# Fitting an antibody to a LuxR-type protein

The surface our antibody covers is a patchwork of charged side chains on helices and glycine-containing loops with accessible backbone. It belongs to an HTH luxR-type domain-containing protein from Candidatus Chloroploca. Every structure and binding outcome here is predicted, not measured.

Here is the target: MINPMTSQRDNLLTTREHDVMTLVARGASDRQIALQLFLSPWTVRHYVRHACVKLGAPNRTAAAVRYAVRYWPPVGNDTGQDLVALSAQECRVLDLVVDGLHDDAIATHLDVSISTVRQHILRACHKLGVEHRTGAAVEYYRSKGA

And here is the starting Fv: VH: QVQLLESGAELARPGASVKLSCKASGYTLARRYMQWVRQRPGQGLEWIGAISAYNIILRYSQKFKGKATLTADTSSSTASMQLSSLASEDSAVYYCARGPTAFEYWGQGTSVTVSS VL: DIQMTQSPSSLSASLGGKVTITCKANQDLDEFLAWYQHKPGKGPRLLIYYIDNLLSGISSRFSGSGSGRDYSFSISNLEPEDAATYYCLQSYGKSYTFGGGTKLEIK

The two are predicted to dock like this:
Amino acid sequence: MINPMTSQRDNLLTTREHDVMTLVARGASDRQIALQLFLSPWTVRHYVRHACVKLGAPNRTAAAVRYAVRYWPPVGNDTGQDLVALSAQECRVLDLVVDGLHDDAIATHLDVSISTVRQHILRACHKLGVEHRTGAAVEYYRSKGA
Amino acid sequence: QVQLLESGAELARPGASVKLSCKASGYTLARRYMQWVRQRPGQGLEWIGAISAYNIILRYSQKFKGKATLTADTSSSTASMQLSSLASEDSAVYYCARGPTAFEYWGQGTSVTVSS
Amino acid sequence: DIQMTQSPSSLSASLGGKVTITCKANQDLDEFLAWYQHKPGKGPRLLIYYIDNLLSGISSRFSGSGSGRDYSFSISNLEPEDAATYYCLQSYGKSYTFGGGTKLEIK
Repeated sequence: MINPMTSQRDNLLTTREHDVMTLVARGASDRQIALQLFLSPWTVRHYVRHACVKLGAPNRTAAAVRYAVRYWPPVGNDTGQDLVALSAQECRVLDLVVDGLHDDAIATHLDVSISTVRQHILRACHKLGVEHRTGAAVEYYRSKGA
Repeated sequence: QVQLLESGAELARPGASVKLSCKASGYTLARRYMQWVRQRPGQGLEWIGAISAYNIILRYSQKFKGKATLTADTSSSTASMQLSSLASEDSAVYYCARGPTAFEYWGQGTSVTVSS
Repeated sequence: DIQMTQSPSSLSASLGGKVTITCKANQDLDEFLAWYQHKPGKGPRLLIYYIDNLLSGISSRFSGSGSGRDYSFSISNLEPEDAATYYCLQSYGKSYTFGGGTKLEIK
């Protein structure tokens, strides 16, 4: 389905936006991306902001998830993924992270402390083998999208 | 099924270097979180380190910093470990394994023998 | 680095019996402890992850328990193929640590 408003060429990601968003979706920090692509962290943040607009995402994490959904091959029933076994609480938190909620909104939604939300995110990151919430959201979404 | 195929046995002299490889095969190759473990003769298992080039993770056991260098090539689904400045204590079977916290799949092991 | 003390270092037991192996950490591991079986000439085999979760396809004769710093692994109804060396692994820290291992002989 093509919406006439979404078929405009200015919604297409540029080559550099693709380069940046690939690394963002893999969980890289702005500093890591800057070093790898020979850019300043400011320039990386600029590309991320432009990609967010083009992807219709409210923030970096949601943009990363939408990017992976649109441009990466589907995972399907691939059982070659690593053993992770997230807890029910970790899954509930990550569902909201994927939706683009920040820690305080998640804490309010789940009626728990912000510290508890952050612990669930950290544990989930460890289990998923990533260092940051953006990478966790992408890996989590891809693992359940079969 | 997922398979981890390690390179063949190595015979080296003290002071030399060797490079061991571990090739993953299976369904999609989207994520490869590779661990390295060794077992010296008559000893238990020792964790060496872990790499995910895909997720930009590189970790070493303190004992193996400077001894082991981990790299990964996601396009060929191959992880590699270089062991430098070999000594007799480095003679061991070296395993690669998959997983960030629990290692479900393991290679068959690569024997490294360091002899003067 | 997190230290793991596994005991006993060796065990001998009869067919049909039960054995218990322990691992003690020098700090809380949360849930990040797993148990592996290792037989000569083969790669190690994951049996139990996150303390007490039996990997799919592994016999329910194997079980794990524990919390904090103290963990146990048991094999009931011992069979000849259970002869192996068993290891715990902590994966809580930035650097992982195997226990020293327990060599199980079946007599």

H: and L: mark the antibody's heavy and light chains, each numbered sequentially, and target residues have no prefix. Each variant is compared with its parent, the best design so far.

At the outset, the light chain covers L83, A85, R123, H126 and K127. The heavy chain lies against R26, G80 and G129, and its arginines pair with D82, E131 and E139.

## Around the R123–K127 helix and the G80 loop

We begin with L:D30L + L:F32Y, which is computed to be highly unfavorable. In the parent, L:D30 forms a salt bridge with R123, and L:F32 rests against R123, H126 and K127. Leucine removes a charge and tyrosine adds a hydroxyl, but no reliable complex emerges to show which matters. We keep the parent.

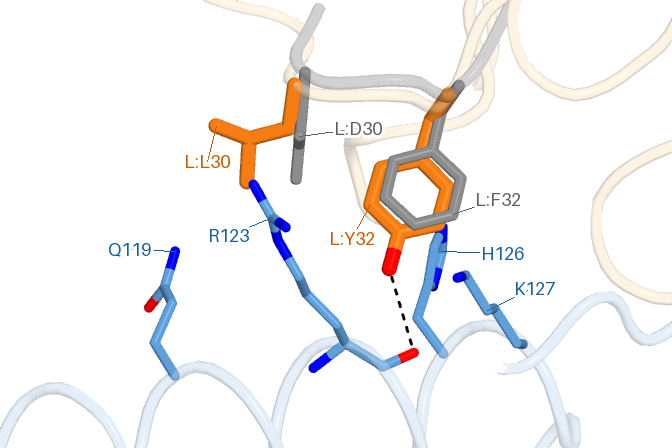
L:D30L + L:F32Y near R123, H126 and K127, with old side chains gray, new ones orange and target residues blue. In every panel, a dashed line is a polar contact in that particular model; the discussion ignores those that don't recur across predictions.

With H:T28A + H:T101K + L:Y50F, the modelled interaction gets much weaker, and the antibody cannot be placed with confidence. H:T28 has no regular partner, but H:T101 touches H126, and L:Y50 meets A85 and K127. A new lysine may sit poorly beside this basic helix, though the lost hydroxyl could also matter.

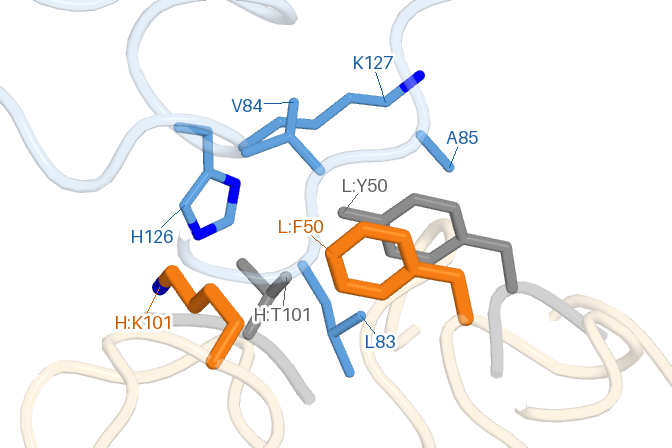
L:Y50F + H:T101K, shown with A85, H126 and K127.

H:Y27V alone leaves predicted binding about the same. Valine gives up the ring's contact with G80, while H:R31 picks up packing against R142. The ring seems dispensable here, but with nothing gained overall, tyrosine stays.

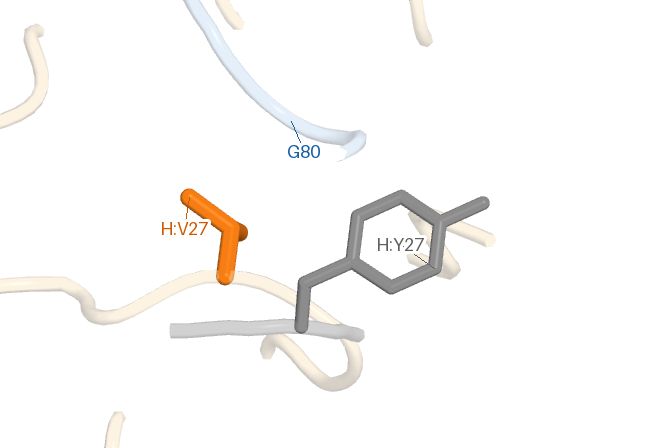
H:Y27V beside G80, with the old binder laid onto the new pose.

H:R31H + H:P100R + L:F32L is expected to be a far weaker binder. It replaces the arginine paired with E139, the compact proline against D82 and G129, and the ring lying on the basic helix. Charge, crowding or lost packing could each be responsible, and the model offers no dependable arrangement to inspect.

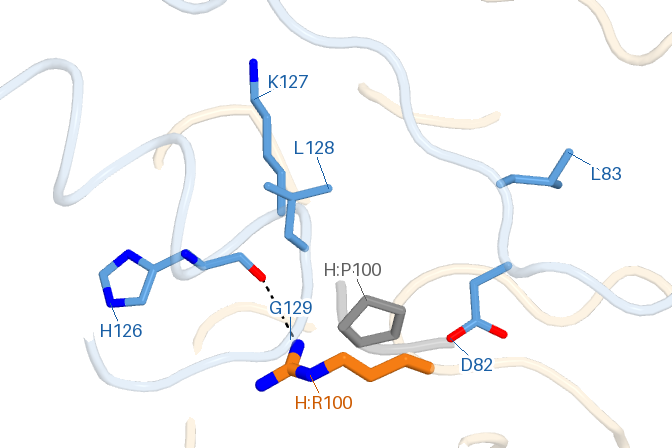
H:P100R among D82, L83, H126 and G129.

For H:R98K + L:Y50D + L:Y96F, the modelled interaction gets much weaker, leaving the docking uncertain. The parent's H:R98 pairs with D82 and hydrogen-bonds to the G80 backbone, a geometry that lysine may not reproduce despite its charge. Aspartate also removes the ring against A85 and K127, whereas L:Y96 only grazes H126. Our parent is still the starting design.

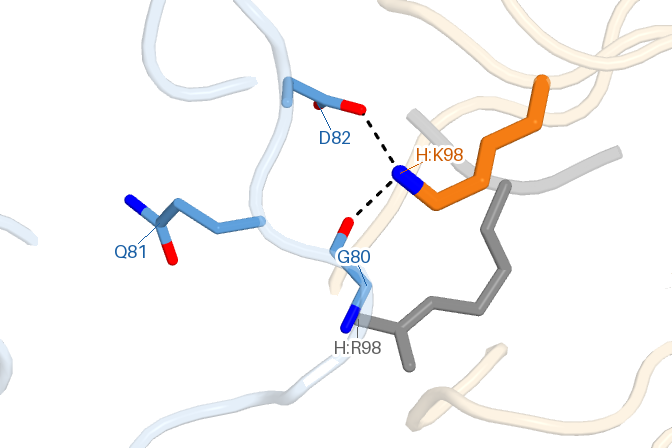
H:R98K next to G80, Q81 and D82.

## CDR-H2 and the surface around R26

H:A53E is computed to be favorable, and this variant becomes the parent. Neither alanine nor glutamate holds a consistent contact with the target, so the contacts do not explain the gain.

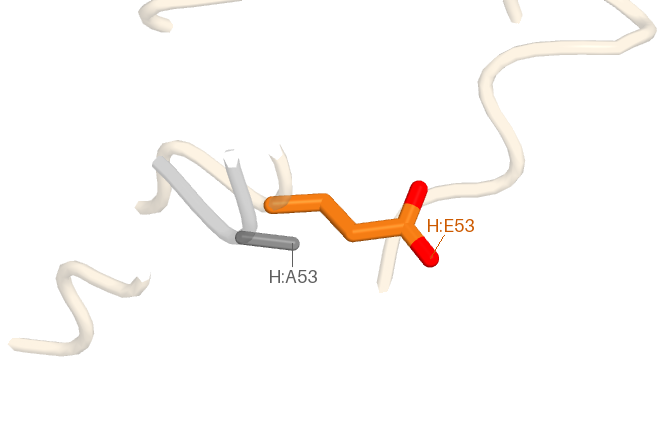
H:A53E, with no target residue close enough to draw.

Next, H:Y54F + H:N55H + L:G93S is expected to be a stronger binder. In the current parent, H:Y54 leans on W72. Phenylalanine keeps that contact and adds packing and a backbone hydrogen bond with R26. Where H:N55 only skims the surface, histidine settles against V130 and E139, hydrogen-bonding to the latter. L:S93, like the glycine, hardly reaches H126. A snugger CDR-H2 is the likely explanation, though no mutation is isolated, and we carry all three forward.

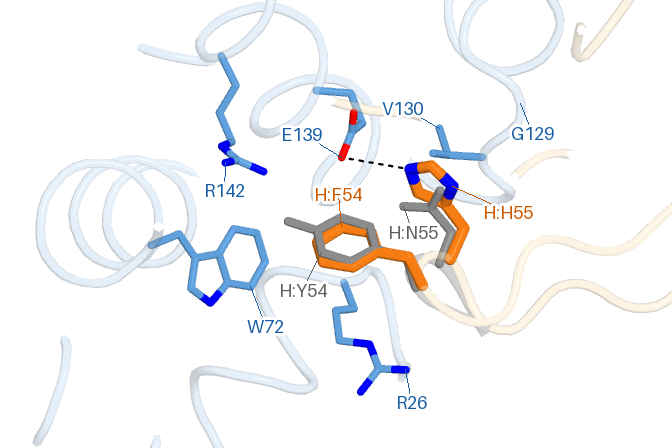
H:Y54F + H:N55H with R26, W72, V130 and E139.

## The D78–L83 loop and the charged contacts

With H:Y27F + L:D30H + L:Y92K, the modelled interaction gets weaker. H:Y27 now rests on D78, whereas phenylalanine merely brushes G80. L:H30 still touches R123 but lacks the salt bridge, and L:K92 preserves the backbone hydrogen bond to H126. Those losses plausibly outweigh gains elsewhere, including a salt bridge between H:E53 and R26.

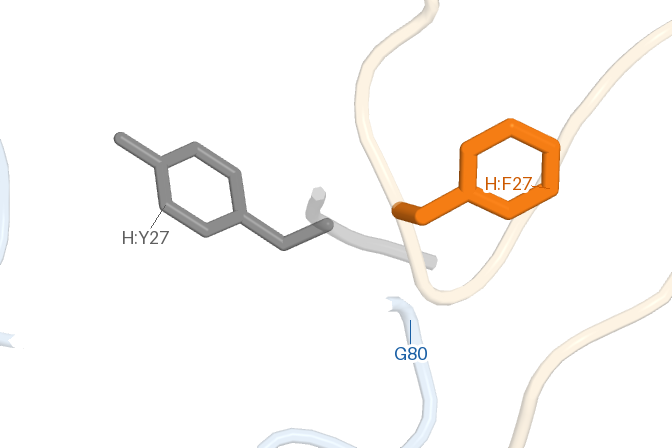
H:Y27F near G80, with the old binder superimposed on the new pose.

H:R98M + H:A102P + L:S91R is computed to be strongly unfavorable, and yields no trustworthy complex. Methionine cannot replace the salt bridge to D82. Proline may constrain CDR-H3 where alanine lightly touches L83, and a bulky arginine may disturb the backbone hydrogen bond from L:S91 to H126.

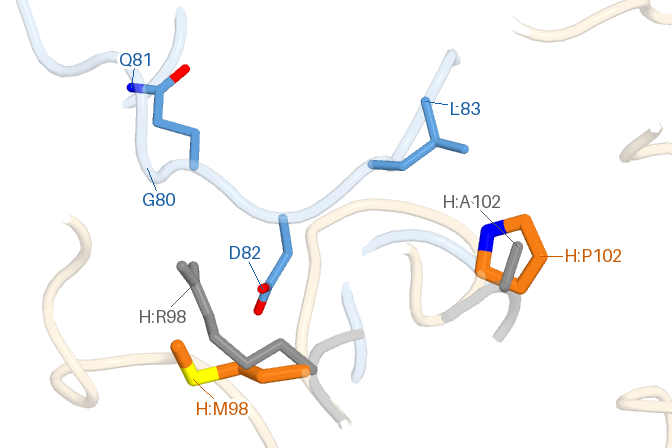
H:R98M + H:A102P near G80, D82 and L83, with the variant laid onto the earlier design's pose.

We expect a weaker binder from H:T28H + H:R98L + L:D30Y. Leucine loses the arginine's hold on G80 and D82, and tyrosine trades the R123 salt bridge for glancing contacts. H:T28H only shifts a faint touch from D78 to T79. Lost charge pairing is the probable cost. A complex is still predicted, however, so losing these bridges probably does not fully explain the larger setbacks we have seen.

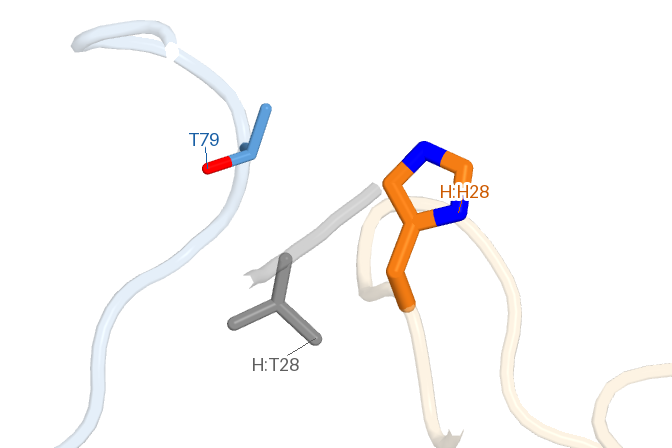
H:T28H beside T79, with the old binder placed on the new pose.

H:P100K + H:E104K is computed to be unfavorable. The proline's packing against D82 and L128 gives way to lysine against G129, while H:K104, like the glutamate, stays at the fringe near L83. H:R31 gains a salt bridge to E139 and H:R32 reaches G80, but H:R98 loses its hydrogen bond there and H:T101 leaves H126. The added positive charge may be hard to accommodate among these arginines.

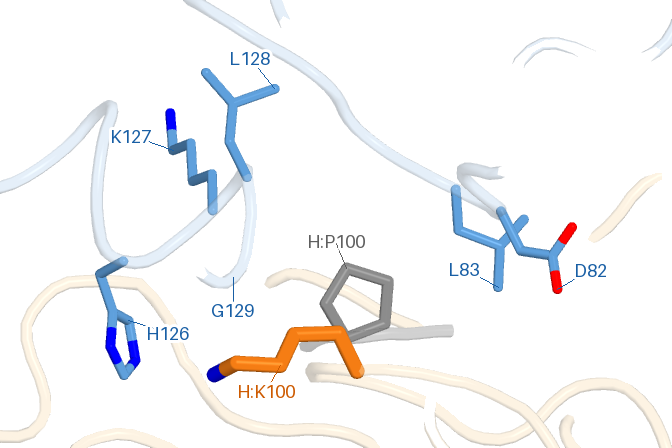
H:P100K, shown with D82, L128 and G129.

When we make H:F54Y + L:Y92F, the modelled interaction gets weaker. The restored tyrosine lies against L23 and R26, giving up W72 and the backbone hydrogen bond to R26. Its neighbors H:E53 and H:H55 lose hydrogen bonds too, which suggests that the hydroxyl shifts the loop. But L:F92 also loses the backbone bond to H126, so we cannot assign the blame. The parent is unchanged.

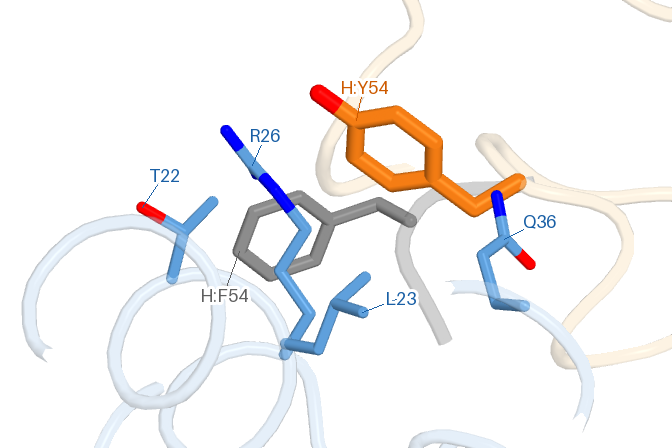
H:F54Y near L23 and R26, with the old binder overlaid on the new pose.

## The heavy-chain loops, from D78 across to G129

H:R32Y + H:P100K is expected to be a stronger binder, and we adopt it. H:R32 has no stable contact, but tyrosine lies along D78, G80 and D82, hydrogen-bonding to D78 and the backbone of T79 and G80. Lysine gives up the proline's D82 contact, packs against L128 and G129, and hydrogen-bonds to Q81 and the L128 backbone.

Notice that this same lysine appears in an unfavorable pair with H:E104K. Its company evidently matters: tyrosine may supply the gain itself, or removing the arginine may make the lysine easier to accommodate.

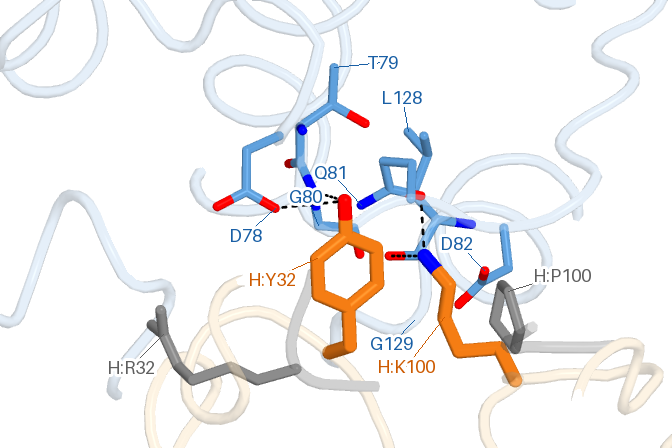
H:R32Y + H:P100K with the D78–D82 stretch, L128 and G129.

With H:F54D + L:D30Q + L:Y49M, the modelled interaction gets far weaker, and no convincing placement is found. Aspartate puts a small charged group where a ring meets R26 and W72. Glutamine removes the charge facing R123, and methionine replaces the ring on L83. Any of these could contribute, and none is kept.

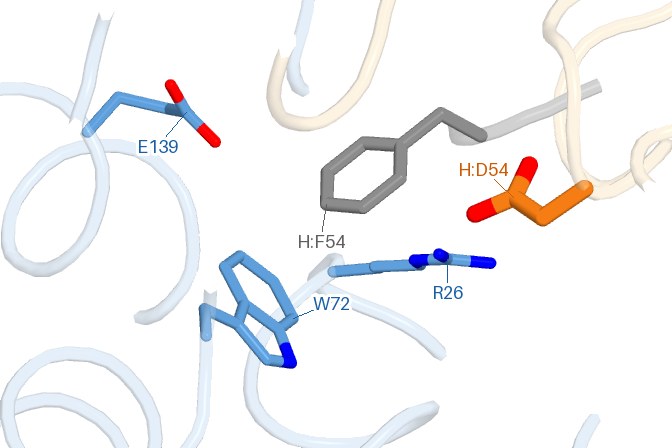
H:F54D, shown with R26, W72 and E139.

H:T28D + H:Y33W + H:E104K is computed to be favorable, and all three are retained. H:D28 keeps the backbone hydrogen bond to D78 and exchanges threonine's side-chain bond for packing. Tryptophan, like tyrosine, covers G129 and bonds to its backbone, while H:K104 largely lets go of L83. Elsewhere, H:Y32 gains Q81, H:H55 regains V130 and H:I56 bonds to Q32, although H:Y32 and H:K100 shed some hydrogen bonds. The broader ring may improve the fit, but these mixed changes leave the cause open.

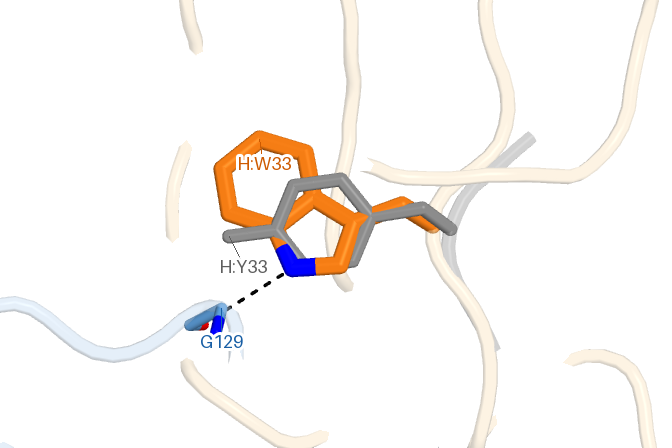
H:Y33W beside G129.

## The interface as a whole

That variant is our best overall, and is expected to be a far stronger binder than the start. It carries H:T28D + H:R32Y + H:Y33W + H:A53E + H:Y54F + H:N55H + H:P100K + H:E104K + L:G93S.

Here is its sequence: VH: QVQLLESGAELARPGASVKLSCKASGYDLARYWMQWVRQRPGQGLEWIGAISEFHIILRYSQKFKGKATLTADTSSSTASMQLSSLASEDSAVYYCARGKTAFKYWGQGTSVTVSS VL: DIQMTQSPSSLSASLGGKVTITCKANQDLDEFLAWYQHKPGKGPRLLIYYIDNLLSGISSRFSGSGSGRDYSFSISNLEPEDAATYYCLQSYSKSYTFGGGTKLEIK

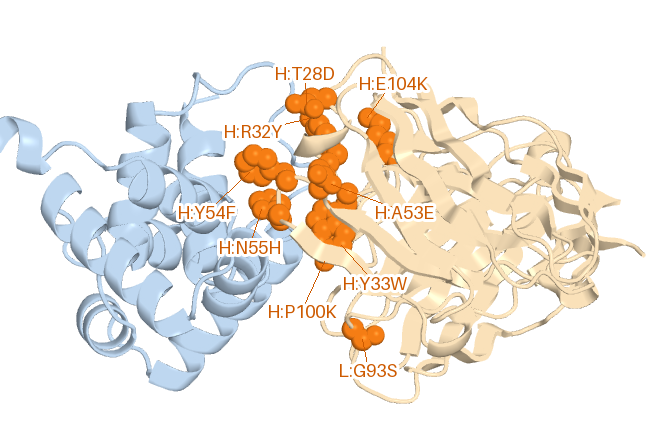
The final complex, with the target pale blue, the binder pale orange and side chains that differ from the start as orange spheres.

So what does this target want? The predictions favor matched charges: acidic L:D30 and L:E31 facing the R123–K127 patch, and H:R31, H:R59 and H:R98 facing E139, E131 and D82. They also favor rings spread over loops and long side chains, with H:Y32 along D78–D82, H:W33 on G129, H:F54 against R26 and W72, and H:H55 by V130 and E139. In the light chain, L:F32, L:Y49 and L:Y50 do similar work on the basic helix, L83 and A85.

Most of this evidence comes from combined mutations. Only H:A53E is favorable in isolation, and H:K100 appears in both stronger and weaker predicted binders. Within those limits, the predictions argue against combinations that remove the charges facing R123 or D82, replace the central rings with nonaromatic side chains, or put long basic side chains in place of H:T101 or L:S91 beside H126.